# Side-chain preferences of a minibinder against a UPF0033 domain

The surface covered by the starting binder comprised a short loop and the exposed face of the following helix, where nonpolar side chains lay beside charged and polar ones. It belonged to a UPF0033 domain-containing protein from a Bacillota bacterium, and the binder was a helical miniprotein of 80 residues. All structures were predicted, and every outcome was computed from them rather than measured.

Target sequence: MQHIVDARGRSCPEPVILTRQALNDKSIESLTVMVDAAVARENVARAILSATGKQAQINETAGGEWEISVKL

Starting binder sequence: SISDEEAYRQIKAKLSEYAQYLPYLTREEKKQLIVNYVRKYPKHPGEIKEALIKVLKKNPKLLKEMLDIYYEVVEEFRNQ

In silico complex, binder last:
């Protein structure tokens, strides 16, 4: 199952909390987190690496928006 | 403006949802979370404290850390 977390419009530290909340569901096969701040992009990527040991892929989707993805 | 009871209920509900993930936050992230609550509930700092105690009562190490941060933040807002 692919899971998408839309964390755009959320202030620090909510994007990280939502990311860890999603990763608690061990049934997902991939996670994509949407953010709209560079700090959130970096912090979410770090949280994914810390929680899973896997490096997320970061793709800019619009000016100032990104998707952070990992295959689990 | 909302009542003390409603502020407590709102804060407790959100903290309960987030509680199991708080240990994975950095101290700066925990502090920013507390700052966000103080800004959102400026007339209800006591209710923030009560919600932290209620939600984290079974994790005394985390509770102590979050209360230390709470008092640090409240003091910083008092000096503004």
């Amino acid at each position: 199952m692919q899971h998408i977390v839309d964390a755009r419009g959320r202030s620090c530290p909510e994007p990280v909390i939502l990311t860890r909340q999603a990763l608690n569901d061990k049934s997902i096969e991939s996670l994509t987190v949407m953010v709209d701040a560079a700090v959130a992009r970096e912090n979410v990527a770090r949280a994914i690496l810390s929680a899973t040991g896997k490096q997320a892929q970061i793709n800019e989707t619009a000016g100032g928006e990104w998707e952070i993805s990992v295959k689990l | 403006s909302i009542s003390d009871e409603e502020a407590y209920r709102q804060i407790k509900a959100k903290l309960s949802e987030y509680a199991q993930y708080l240990p994975y936050l950095t101290r700066e992230e925990k502090k920013q979370l507390i700052v966000n609550y103080v800004r959102k509930y400026p007339k209800h700092p006591g209710e923030i404290k009560e919600a932290l105690i209620k939600v984290l009562k079974k994790n005394p190490k985390l509770l102590k850390e979050m209360l230390d941060i709470y008092y640090e933040v409240v003091e910083e807002f008092r000096n503004q």

From the binder's first helix, Y18, Y21 and Y24 lay along target I17 and R20, with a hydrogen bond from Y18 to target E14. From its second helix, E29, Q32 and L33 met the loop at target C12 and P13. Each mutant was made from the current lead and compared with it. All substitutions refer to the binder.

## The binder's second helix

The double mutant E29Y/K40R ranked higher than the starting design and became the current lead. The glutamate had touched only target P13, whereas the tyrosine lay against C12, P13, V16, V39, A40 and N43, a largely nonpolar pocket suited to an aromatic ring. The binder shifted, bringing its T26 against target E42 and into a backbone hydrogen bond with N43, while its Q20 lost a hydrogen bond to target N24. Neither lysine nor arginine at position 40 made steady contact, so Y29 was the likelier cause, although the pair was not separated here.

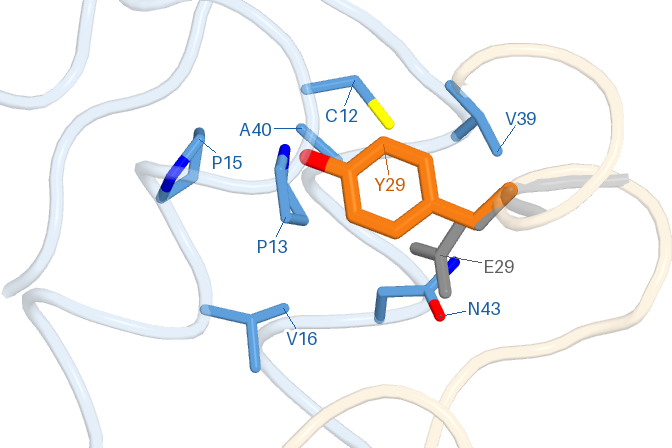
E29Y beside target C12, P13, V16, V39, A40 and N43, with the old binder laid onto the new pose (old side chain gray, new one orange, target residues blue). Here and below, any dashes link polar atoms that lie close in one sampled model; the discussion ignores those that don't recur across predictions.

With Y37F, the modelled interface improved greatly, and the substitution was carried forward. Neither ring had a steady contact with the target, so the contacts did not explain the gain. Removing the hydroxyl may have affected the binder's own packing.

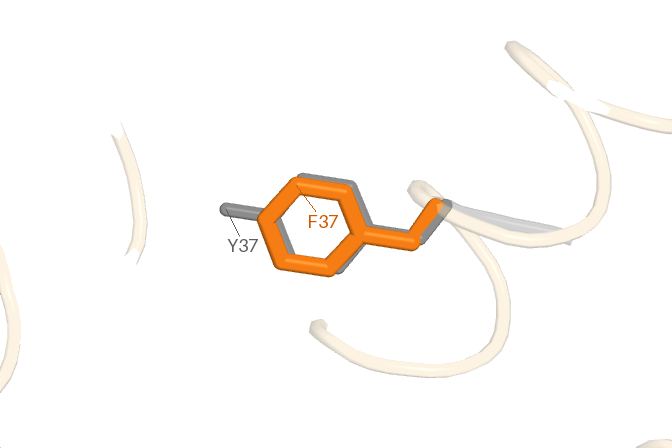
Y37F, with no target residue near enough to be drawn.

## The edges of the interface and its central pocket

Y24D ranked better and was incorporated into the lead. At the end of the binder's first helix, the tyrosine had rested against target R20. The aspartate formed a salt bridge with that arginine, and a backbone hydrogen bond linked it to target R46. A negative charge plausibly suited this basic edge better than a ring did.

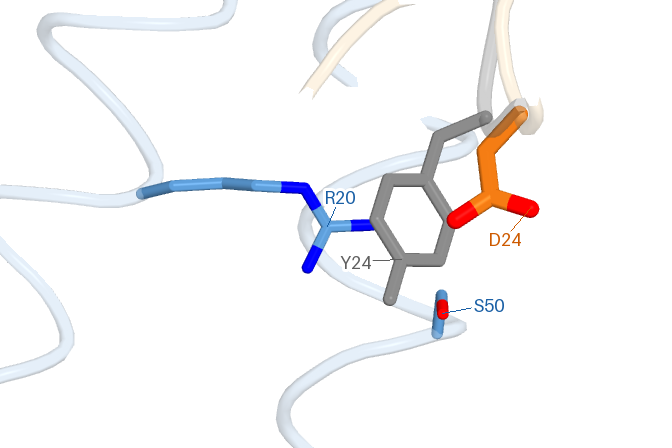
Y24D with target R20 and S50.

Combining the reversion D24Y with L33V gave a mutant that ranked far lower. The backbone hydrogen bond to target R46 survived, but the salt bridge to R20 was lost. V33 touched target P13 as well as C12, the leucine's partner. The lost charge pair probably accounted for part of the decline, and valine, which is shorter and less favorable in helices, may have added to it.

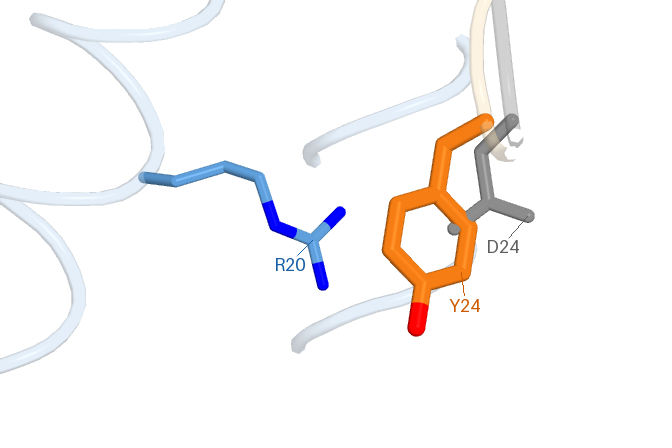
D24Y beside target R20.

Y29F ranked far worse than the current lead. Whereas the tyrosine had occupied the pocket between the target's loop and V39, A40 and N43, the mutant could not be placed reliably. This implied a role for the hydroxyl, although no hydrogen bond had been identified for it.

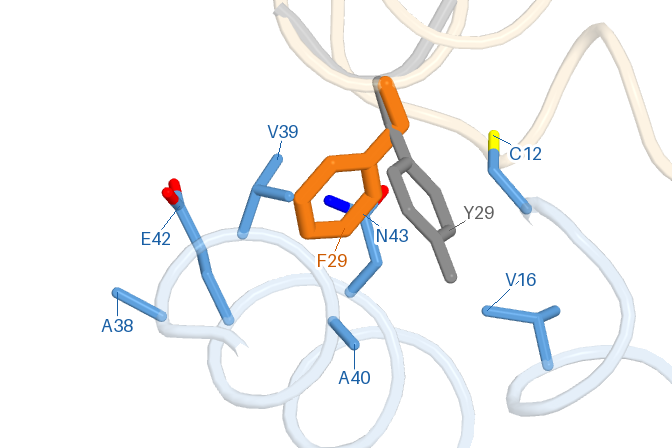
Y29F laid onto the lead's pose, near target C12, V16, V39, A40 and N43.

## The first helix and the turn that follows it

The modelled interface deteriorated sharply with Y18H. Histidine retained the tyrosine's contacts with target P13 and I17, although binder L33 lost touch with C12. The smaller, more polar ring may have covered these nonpolar residues less effectively.

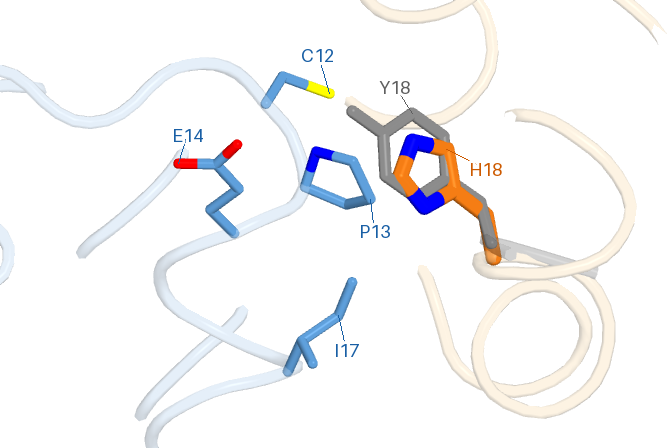
Y18H with target C12, P13, E14 and I17.

L25Y, in the loop between the binder's first two helices, ranked much lower. Leucine had packed against target V16, and tyrosine reached P13 as well. Binder D24 gained a hydrogen bond to target S50, binder N36 gained one to the C12 backbone, and binder L33 moved from C12 to P13. These new contacts brought no net benefit, perhaps because the bulky ring disturbed the fit around the loop.

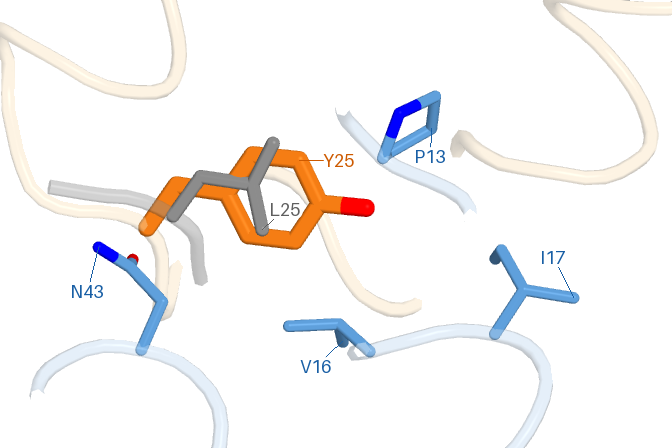
L25Y among target P13, V16, I17 and N43.

The pair Y18M/L25F ranked worse. Methionine kept contact with target P13 but gave up I17. F25 touched target P13 and V16, as Y25 had, and binder D24, L33 and N36 rearranged in the same way. Reduced coverage of I17 and crowding at position 25 could each have contributed.

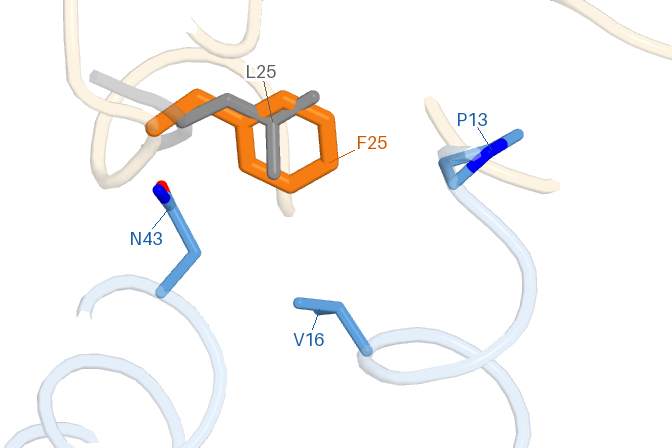
L25F with target P13, V16 and N43.

E28Q left the ranking essentially unchanged and was not retained. Both side chains, near the start of the binder's second helix, packed against target V39. Glutamine removed a negative charge close to target E42, so that repulsion had apparently cost little.

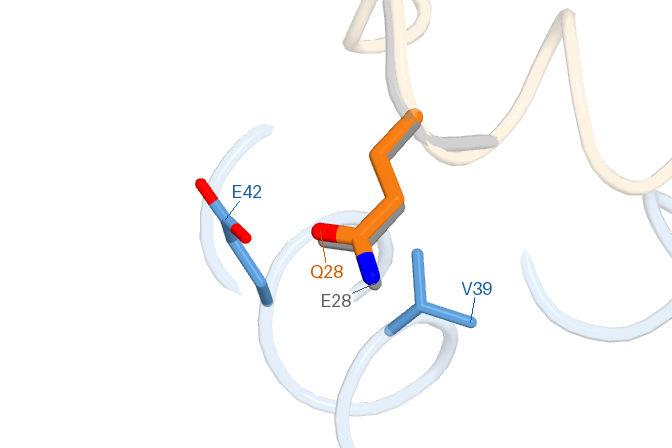
E28Q next to target V39 and E42.

The mutant Y18L/K58G ranked below the current lead. Like methionine, leucine at position 18 touched target P13 but not I17, and binder L33 again lost C12. Position 58, in a binder loop, had no stable target contact before or after. The reduced reach of L18 was the more direct explanation, though an effect of glycine on the fold could not be excluded.

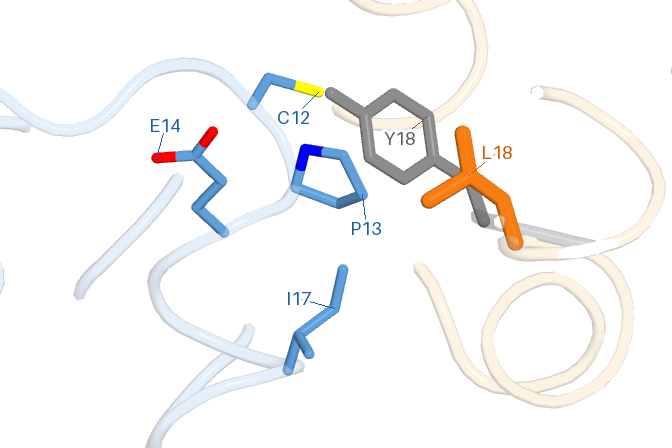
Y18L with target C12, P13, E14 and I17.

## Around the target's cysteine and proline

L33R ranked far lower. Leucine had rested on target C12, and with arginine no dependable binding arrangement was predicted. A long, charged side chain was probably a poor match for this nonpolar spot.

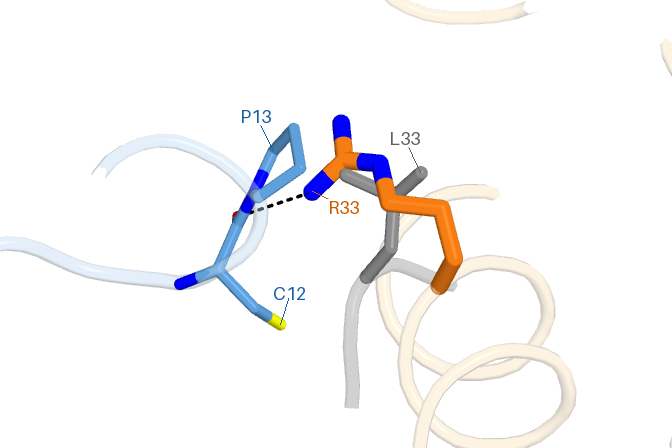
L33R near target C12 and P13.

With Y29Q, the modelled interface deteriorated markedly. Of the pocket residues that the tyrosine had met, glutamine touched only target P13. The binder shifted, its Y18 leaving P13, its L25 moving from V16 to I17, and its D24 losing the backbone hydrogen bond to R46. The tyrosine thus appeared to set the position of the whole binder.

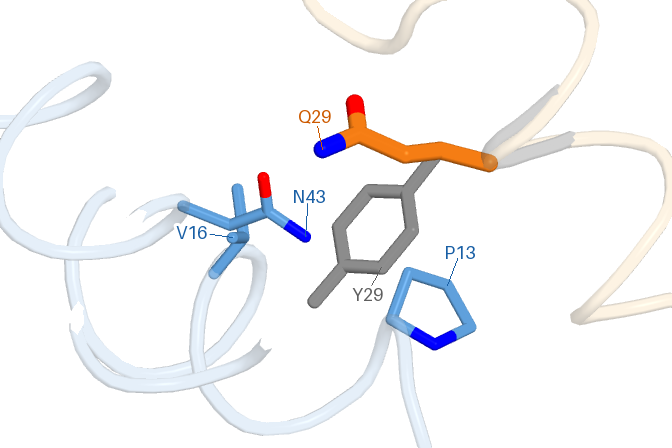
Y29Q with target P13, V16 and N43, the old binder laid onto the new pose.

L33F ranked worse than the current lead. Phenylalanine kept the contact with target C12 and added P13, so the decline did not reflect a lost contact. Together with the arginine and valine mutants, it suggested that leucine's shape mattered as well as its nonpolar character.

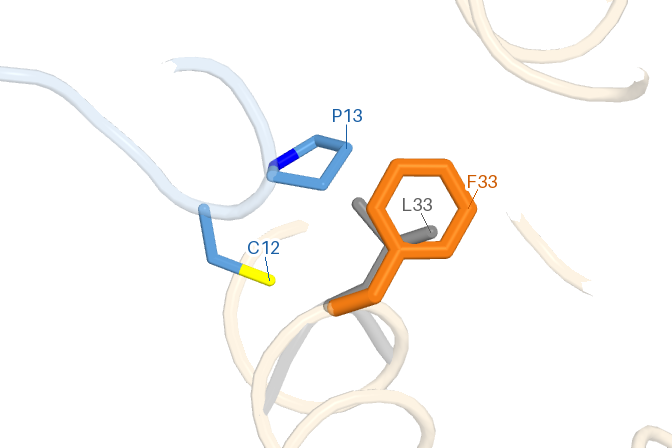
L33F against target C12 and P13.

Y29H fell far lower in the ranking. The tyrosine's packing from target C12 across to N43 gave way to a prediction with no trustworthy placement. Histidine offered a ring and polar atoms, but perhaps lacked the length and nonpolar area the pocket required.

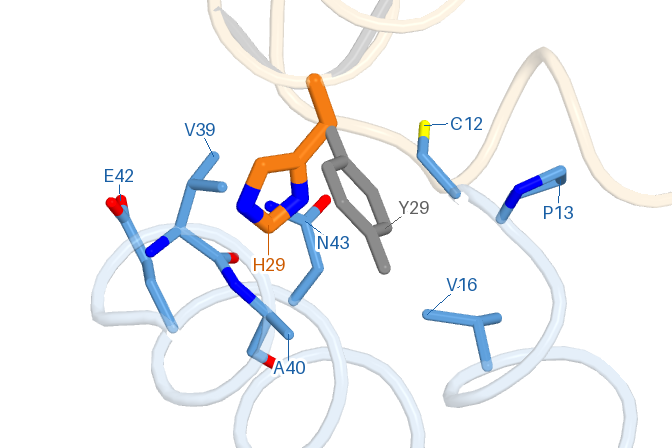
Y29H laid onto the lead's pose, among target C12, P13, V16, V39, A40 and N43.

## Along the target helix beside the pocket

Y21M together with L25R ranked much worse. In the lead, binder Y21 had lain across target I17 and R20, and binder L25 on target V16, but the mutant's position was uncertain. Either the loss of the ring or a positive charge placed near V16 and the target's arginines could have been responsible.

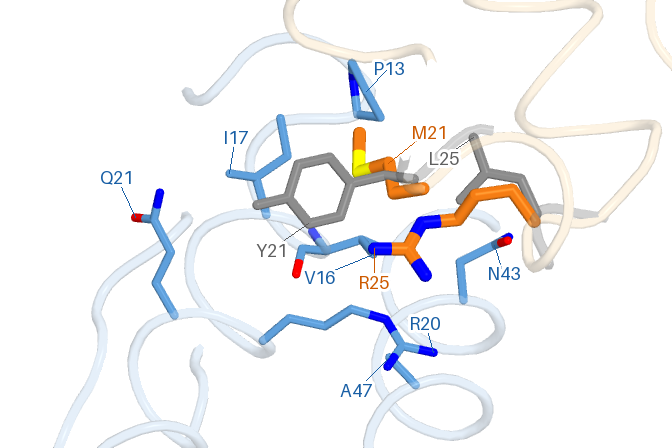
Y21M and L25R laid onto the lead's pose, near target P13, V16, I17, R20 and N43.

The reversion Y29E ranked far below the current lead. Glutamate formed a salt bridge with target R46 but kept only P13 from the tyrosine's packing. The binder shifted, and its Y18 left P13, its T26 left E42, and its D24 lost the backbone hydrogen bond to R46. A charge pair apparently could not replace a filled pocket. Because binder R40 was still present, this also supported Y29 as the main source of the E29Y/K40R gain.

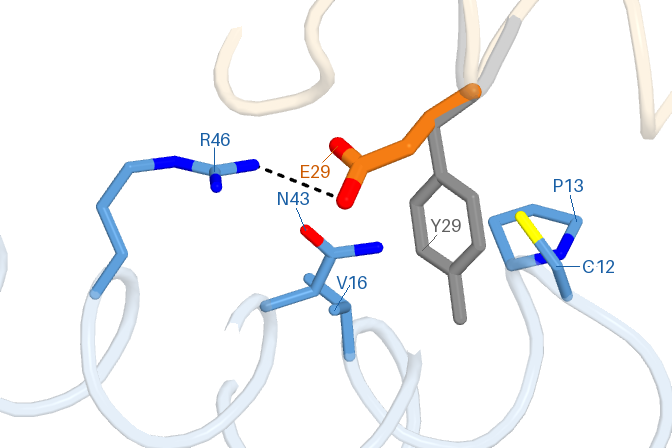
Y29E with target C12, P13, V16, N43 and R46, the old binder laid onto the new pose.

For Y18E/R78K, the modelled interface deteriorated severely. Y18 had covered target P13 and I17, while R78, in the binder's fourth helix, had made no steady contact. No reliable complex was predicted for the mutant. The glutamate was the likelier cause, since it put a charge on nonpolar surface near target E14, but its effect was not isolated.

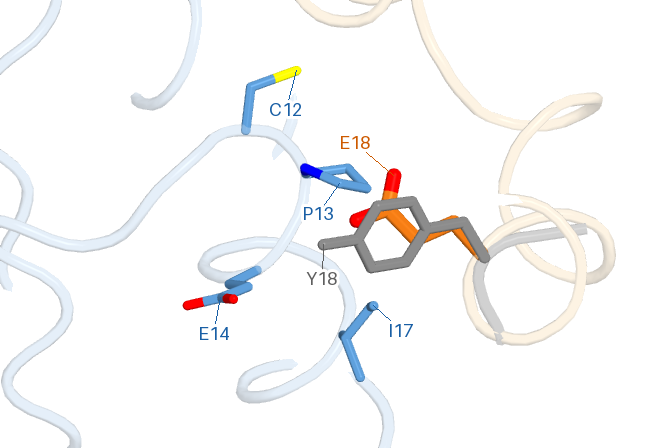
Y18E laid onto the lead's pose, near target C12, P13, E14 and I17.

## What the target wants from a binder

The best design carried Y24D, E29Y, Y37F and K40R. It ranked far higher than the starting design, and its interface was predicted with confidence.

Final binder sequence: SISDEEAYRQIKAKLSEYAQYLPDLTREYKKQLIVNFVRRYPKHPGEIKEALIKVLKKNPKLLKEMLDIYYEVVEEFRNQ

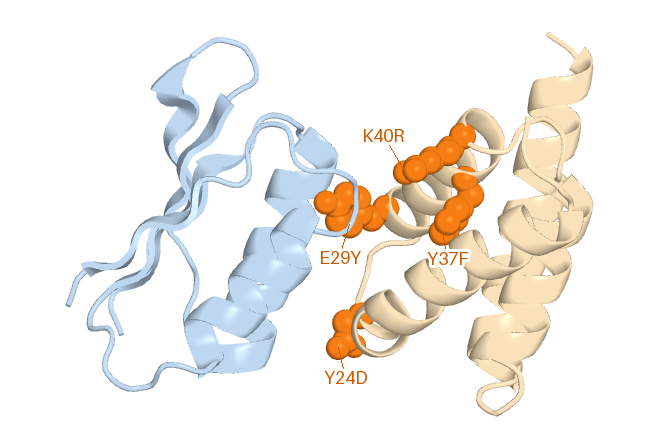
The final complex, with the target pale blue, the binder pale orange and the side chains that differ from the start as orange spheres.

The predictions favored, above all, tyrosine at binder position 29, in the pocket formed by target C12, P13, V16, V39, A40 and N43. Around it, they preferred tyrosine at 18 to span target P13 and I17, leucine at 25 against V16, leucine at 33 against C12, and aspartate at 24 to pair with R20. Phenylalanine was favored over tyrosine at 37, for reasons the contacts did not reveal, and position 28 accepted glutamate or glutamine.

Binder Y21 covered target I17 and R20, binder T26 hydrogen-bonded to target N43, and binder Q32 packed against target C12, but none was varied alone, so their requirements remained open. The predictions argued against replacing Y29 even with another aromatic residue, against smaller or charged side chains at 18, and against rings or positive charges at 25 and 33. At those two leucine positions, touching more of the target did not make a better modelled interface.